Mutating a minibinder against a Bacteroidota thioesterase

A loop tyrosine stood out at this site on the target, a Bacteroidota thioesterase, amid hydrophobic side chains, lysines and arginines. The binder was an 85-residue miniprotein. All structures and binding effects here were computed, and only experiments could confirm them.

Target sequence: MKKTPTQIRVRYAETDQMGVVYHGNYAQYLEQGRTEWLRNMGFSYKWMEDNGIHLPVIKLSINYKAPAKYDDELTVFTSLRKIPTYRIEFCYEIYNQNNELLVTADTTLVFINSDTNKLMKAPKYLLDKLVE

Starting binder: GESGIRFSPEEYSRVVEIAVARVRERRRRKGLPPDDREDRLIRAVSEWFMRNRITFDSAEELVEFLQDLAEDVRPGEPFVPFPDR

A model of the two together, with the target as the first chain:
Amino acid sequence: MKKTPTQIRVRYAETDQMGVVYHGNYAQYLEQGRTEWLRNMGFSYKWMEDNGIHLPVIKLSINYKAPAKYDDELTVFTSLRKIPTYRIEFCYEIYNQNNELLVTADTTLVFINSDTNKLMKAPKYLLDKLVE
Amino acid sequence: GESGIRFSPEEYSRVVEIAVARVRERRRRKGLPPDDREDRLIRAVSEWFMRNRITFDSAEELVEFLQDLAEDVRPGEPFVPFPDR
């Protein structure tokens, strides 16, 4: 499926004393990537909030191949693993400015109706955008 | 049908046992070795659902969800169930 690039500059606050990004901070890079992917589909997190859709992460898989460092310019490529059902699954690849692959990752998010707290299927609006 | 069913801890335990049994049987039928990562994922997501008071249309819906989720675990894929907090 289509990969969406997201540009991220590593900030000092995201790194440890050696200038290496903390493991836990990669989740926010992934979040920026999938947020941009959704926005490009016309399906923003704000739109989801306004329409009572909560999309929490329930599974995270990260394979660390090489560290990202302070002031690196990262490109996060985000793509859809398969057509969503009750869950949406993203695949990610993170490269630095030298085109070195640093990280591969997957996230699984689940569609929840935020008014009823009920498991729901992917909204028709999103599914329709995927076939356009 | 707006509100779903909130399961008790006993109901979650029963759902987990059924889902785990189904994924283990599917692997056995395919001649695949056991994979504890599938069991761990089912248990972790069930605990997350219970902690966050998620509701469902039926026990069958939840079993099928957990079974389907677990069957997507790939060989050699490193993962940690990501707790919401």

Each round mutated the parent, the best binder so far, which was replaced only when a variant was predicted to be better. Residues belong to the binder unless assigned to the target.

1. With Phe65→Asp, predicted affinity fell far below the parent's. From helix 3, Phe65 had rested against target Ile58, Tyr86, Val110 and Leu119. The variant could not be placed reliably, plausibly because a carboxylate is costly to bury in that hydrophobic patch.

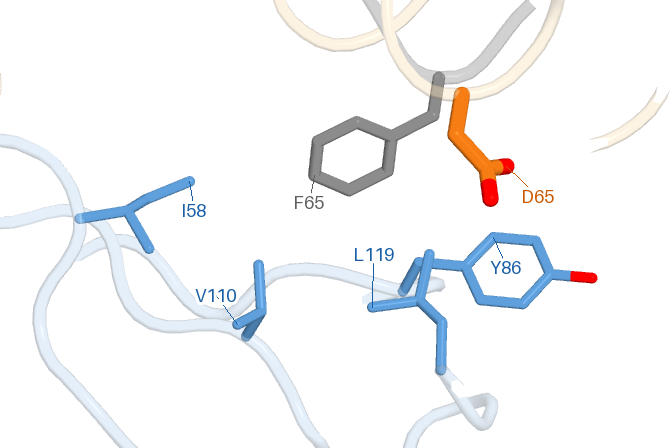
Phe65→Asp beside target Ile58, Tyr86, Val110 and Leu119, with the old side chain gray, the new one orange and target residues blue. Here and below, any dashes link polar atoms that lie close in one sampled model; the text goes by what most predictions agree on, which may be fewer bonds.

2. Under Phe56→Glu + Phe82→Ala, modelled binding was severely impaired. Both positions lay in loops: Phe56 had leaned on target Leu119, while Phe82 only grazed target Val57 and Ile58. No dependable pose emerged. Charge beside the leucine was a possible cause, but the mutations were not separated.

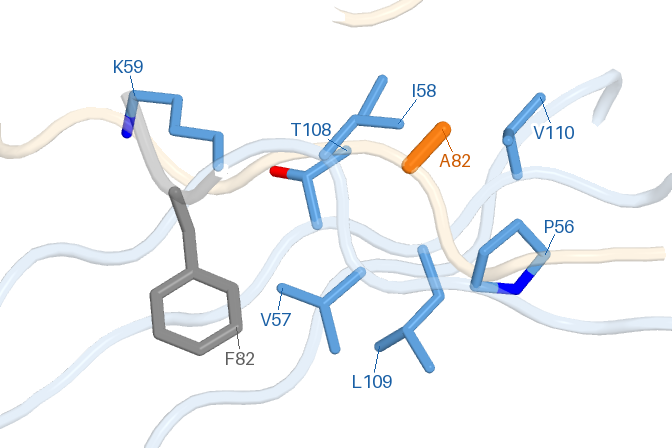
Phe82→Ala, with the variant overlaid on the parent's pose, near target Val57, Ile58, Lys59 and Val110.

3. The short version for Val45→Met was likely no change in binding. On helix 2, methionine met target Ile58 as valine had. Trp48 and Phe65 lost touch with that isoleucine while Phe82 gained a backbone hydrogen bond to it, perhaps an even trade.

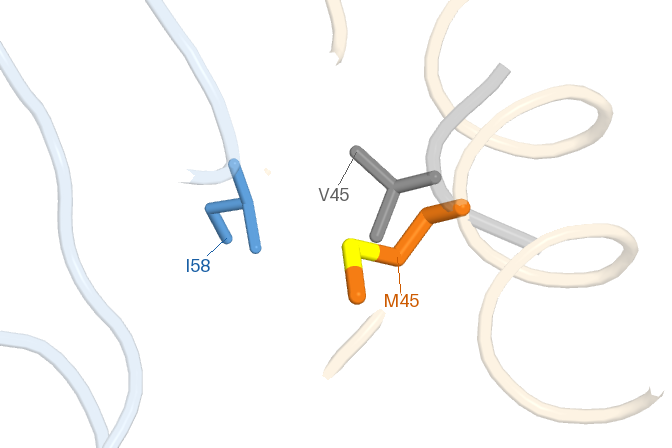
Val45→Met beside target Ile58.

4. Carrying Leu69→Asp + Phe82→Ala, the binder was predicted to bind far more loosely. Leu69, on helix 3, had lain against target Arg87. In a shifted pose, Asp69 instead hydrogen-bonded to the backbone of target Lys82, Ala82 had no steady partner, and Glu61 left target Tyr86. Neither mutation could be blamed alone.

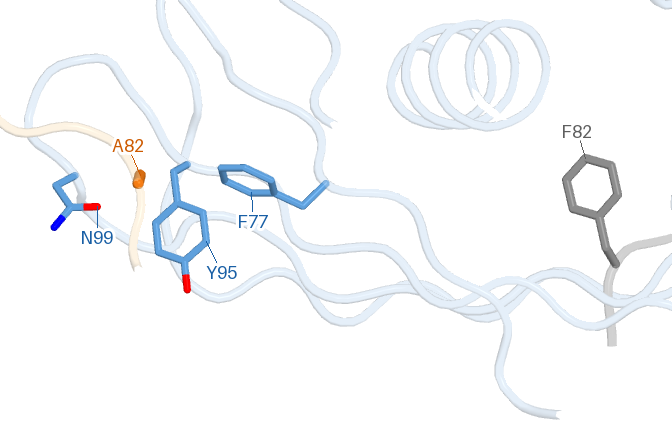
Phe82→Ala, with the old binder overlaid on the new pose, near target Phe77, Tyr95 and Asn99.

5. Val45→Arg was computed to be strongly affinity-reducing. Arginine still touched target Ile58 and added a hydrogen bond to its backbone, but Leu41 lost target Lys59 and Val80 lost its backbone bond to target Leu60. Since methionine had fitted, charge seemed a likelier problem than length alone.

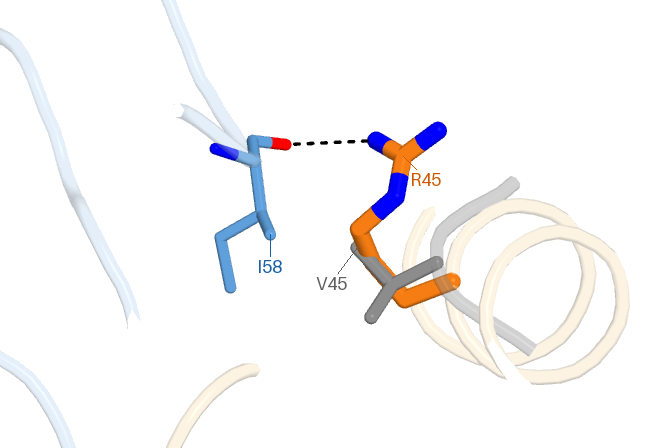
Val45→Arg beside target Ile58.

6. The complex bearing Glu2→Gln + Asn52→Thr was likely about as tight as the parent's. Loop position 2 still only skimmed target Thr116 and Lys118. On helix 2, Thr52 kept the hydrogen bond involving backbone with target Asn117, so neither role changed much.

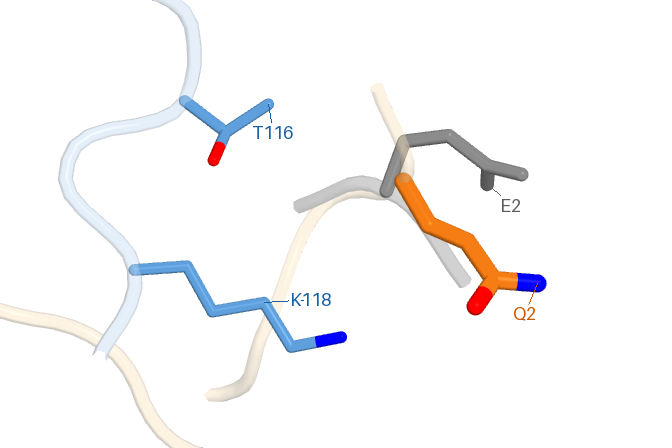
Glu2→Gln near target Thr116 and Lys118.

7. Following Phe65→Arg, predicted affinity dropped steeply. Arginine reached target Tyr86 and Leu119 but not Ile58 or Val110, and Val45 also parted from target Ile58. With both charges faring badly, the patch appeared to need a nonpolar occupant.

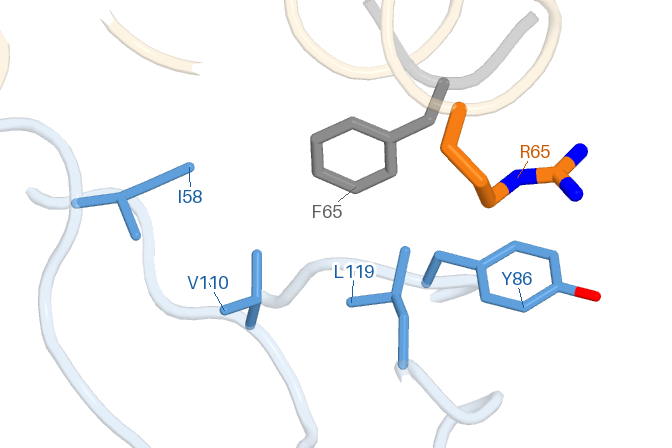
Phe65→Arg beside target Ile58, Tyr86, Val110 and Leu119.

8. Modelled binding under Leu69→Lys was badly impaired, and the binder's placement became uncertain. Lysine might have repelled target Arg87, but the variant with aspartate here had also done poorly. Loss of leucine's nonpolar packing could explain both.

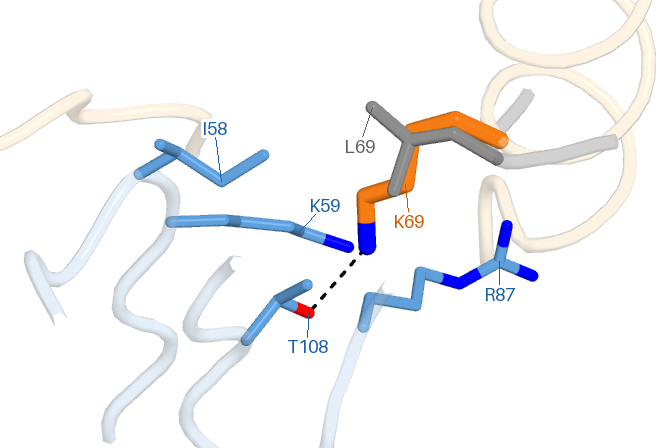
Leu69→Lys near target Ile58, Lys59, Arg87 and Thr108.

9. For Asp57→Ala + Phe79→Leu, the forecast was little change in binding. In the loops, Ala57 gave up a salt bridge to target Lys118, and Leu79 lost phenylalanine's contact with target Lys59 and Ser61. Val80's backbone bond to target Leu60 also disappeared. The contacts did not explain why this cost so little.

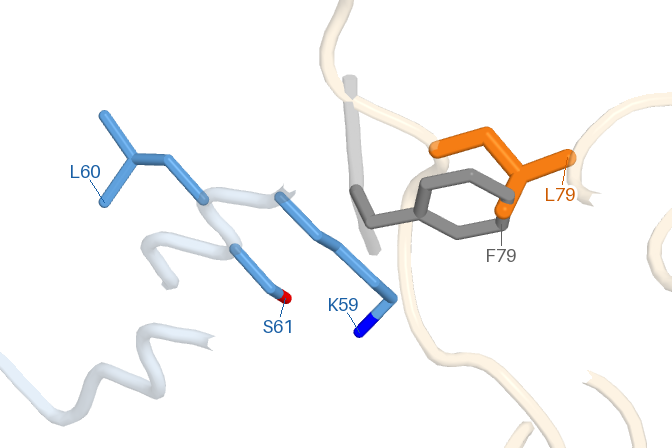
Phe79→Leu near target Lys59, Leu60 and Ser61.

10. With Phe65→Gly + Asp72→Glu, the binder was expected to hold the target much more loosely. Gly65 scarcely reached target Tyr86 and Leu119. On helix 3, Glu72 lost aspartate's salt bridges to target Lys82 and Arg87. Emptying the hydrophobic patch was the suspected cause, though both mutations could have contributed.

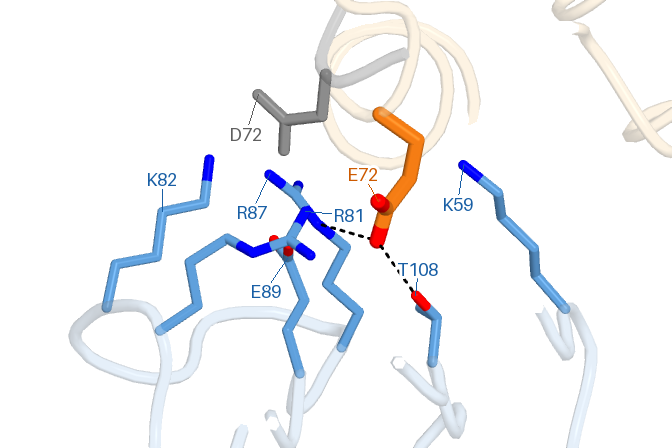
Phe65→Gly's companion mutation, Asp72→Glu, near target Arg81, Lys82, Arg87 and Glu89.

11. Phe56→Leu + Arg74→Lys was predicted to reduce affinity. Leu56 still met target Leu119, and loop residue Lys74 kept the salt bridge to target Asp106. Elsewhere, Trp48 and Phe65 slipped off target Ile58. Even conservative replacements seemed to disturb the fit, though which mattered was unclear.

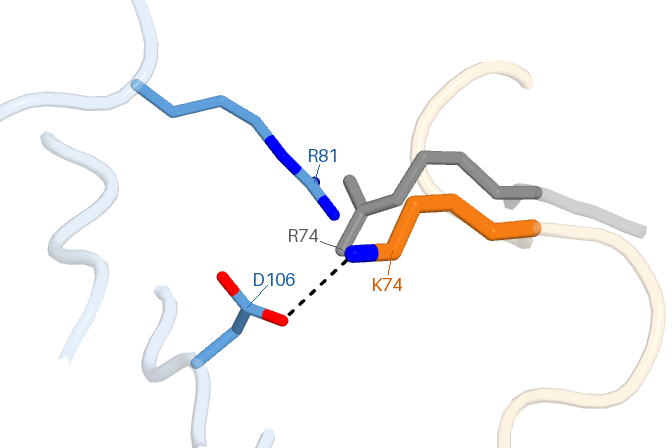
Arg74→Lys beside target Arg81 and Asp106.

12. The complex with Asp57→Asn + Asp72→Glu was likely no different in strength from the parent's. Asn57 hydrogen-bonded to target Lys118 in place of the salt bridge. Glu72 lost target Lys82 but bridged to target Arg87 and hydrogen-bonded to target Thr108. Its tolerance here pointed toward Gly65 as the problem in round 10.

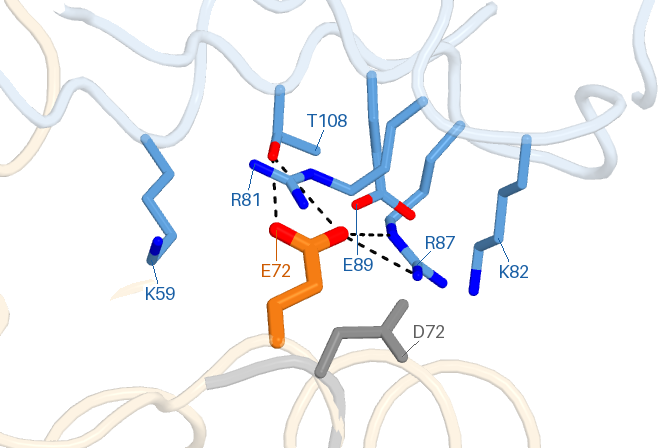
Asp72→Glu near target Lys82, Arg87, Glu89 and Thr108.

13. After Gly4→Ala + Arg74→Thr, computed affinity decreased sharply. Loop position 4 remained at the fringe of target Lys118. The short, neutral Thr74 lost the salt bridge to target Asp106 and hardly reached target Arg81, while Glu77 lost its bridge to target Lys59. Position 74 was the likelier, though unproven, cause.

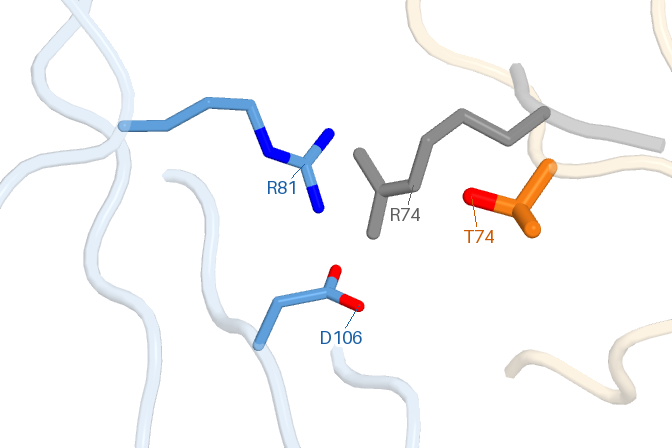
Arg74→Thr near target Arg81 and Asp106.

14. Predicted binding under Pro81→Val improved, and this variant became the parent. Like proline, valine only brushed target Ile58, but neighboring Phe82 gained a backbone-to-backbone hydrogen bond with it. Removing proline's ring may have let the loop align with the target strand. That bond had also appeared in rounds 3 and 11, so it did not guarantee a gain.

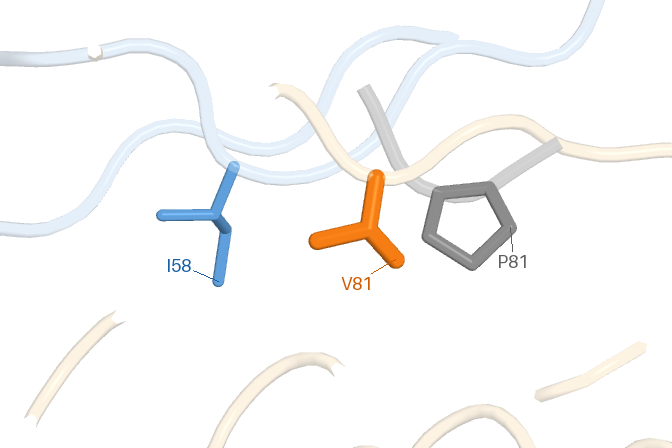
Pro81→Val near target Ile58.

15. Val16→Ala came out as likely worse binding and was dropped. Neither side chain at this helix 1 position made steady contact with the target, so the interface offered no explanation. The smaller residue might have loosened the binder's own core.

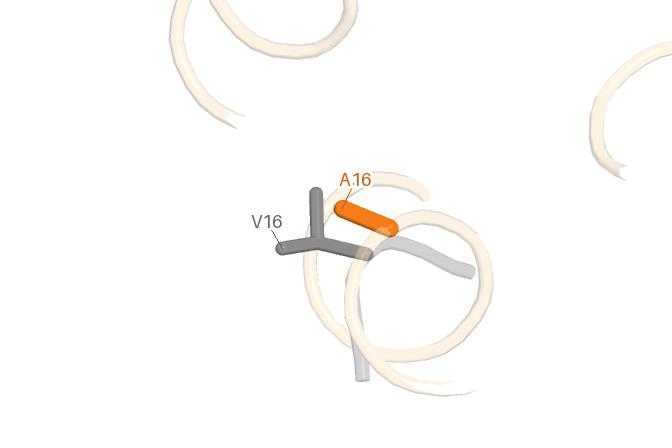
Val16→Ala, with no target residue close enough to be drawn.

16. With Asp57→Ser + Phe82→Ala, the binder was predicted to bind more tightly, and it became the parent. Ser57 replaced the salt bridge to target Lys118 with a hydrogen bond. In the Val81 background, Phe82 had lain against target Val57 and Leu60; Ala82 nestled against target Ile58 instead and kept the backbone bond. Credit could not be divided, but Ala82's presence here cast suspicion on its partner mutations in rounds 2 and 4.

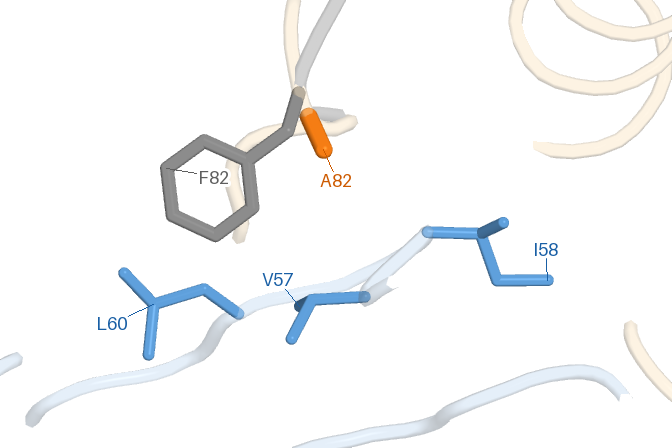
Phe82→Ala beside target Val57, Ile58 and Leu60.

17. Glu61→Phe was modelled as roughly affinity-neutral and was not kept. On helix 3, the ring touched target Tyr86 and Leu119 as glutamate had, but could not hydrogen-bond to the tyrosine. Ser57 lost target Lys118 while Thr55 gained a bond to its backbone, so gains and losses may have balanced.

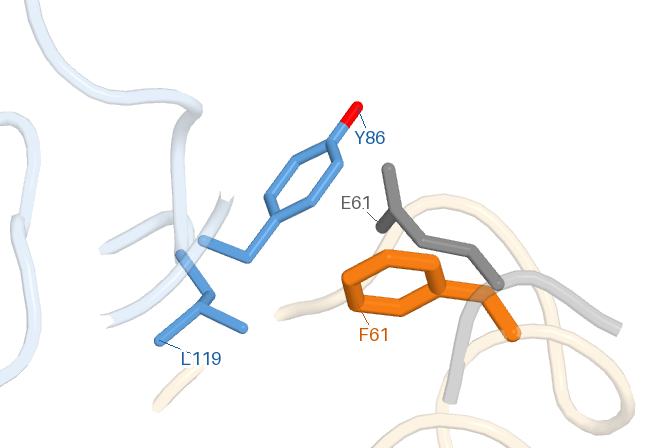
Glu61→Phe beside target Tyr86 and Leu119.

18. The complex bearing Val80→Thr was likely as tight as the parent's, and the parent stayed. This loop position bonded to target Leu60 backbone to backbone, which the similarly shaped threonine did too.

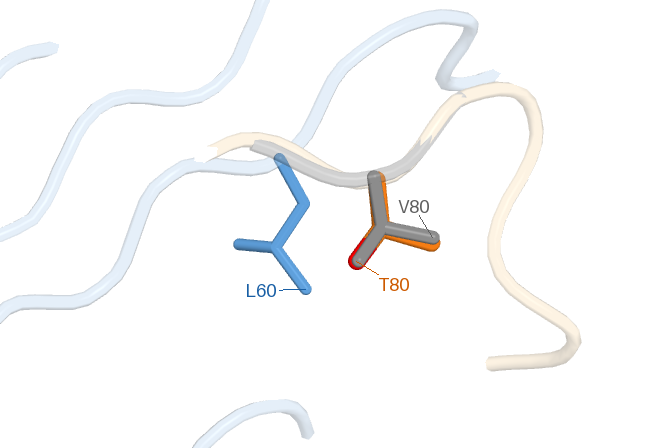
Val80→Thr beside target Leu60.

The best design came from round 16 and carried Asp57→Ser + Pro81→Val + Phe82→Ala. It had a confidently modelled interface and was predicted to bind better than the starting binder.

Final binder: GESGIRFSPEEYSRVVEIAVARVRERRRRKGLPPDDREDRLIRAVSEWFMRNRITFSSAEELVEFLQDLAEDVRPGEPFVVAPDR

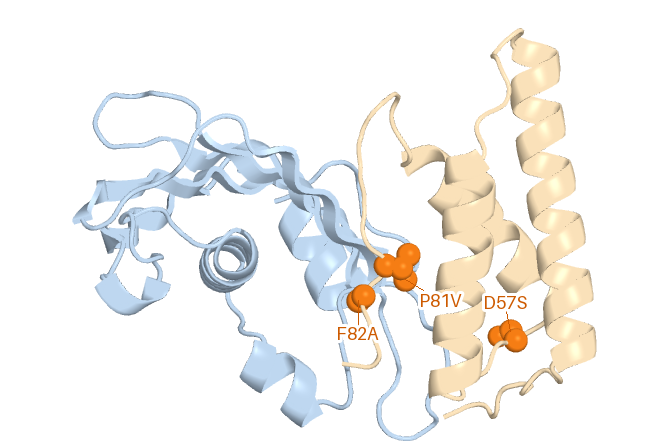
The whole final complex, with the target pale blue, the binder pale orange and side chains that differ from the start as orange spheres.

For this target, the predictions favored a hydrophobic center: Phe65 against target Ile58, Tyr86, Val110 and Leu119, Leu69 against target Arg87, and a nonpolar residue at 45. Around it, they supported keeping Phe56 on target Leu119, Arg74 paired with target Asp106, and an acid at 72 facing target Arg87, although those positions were only tested in pairs.

They also favored a loop whose backbone bonded to target Ile58 and Leu60, with valine rather than proline at 81, and Ala82 together with Ser57. Positions 57, 61 and 80 allowed some variety. The changes to avoid were charge at 45, 65 or 69, probably also charge at 56 or shortening at 65 or 74, and trimming Val16, even though it lay away from the target.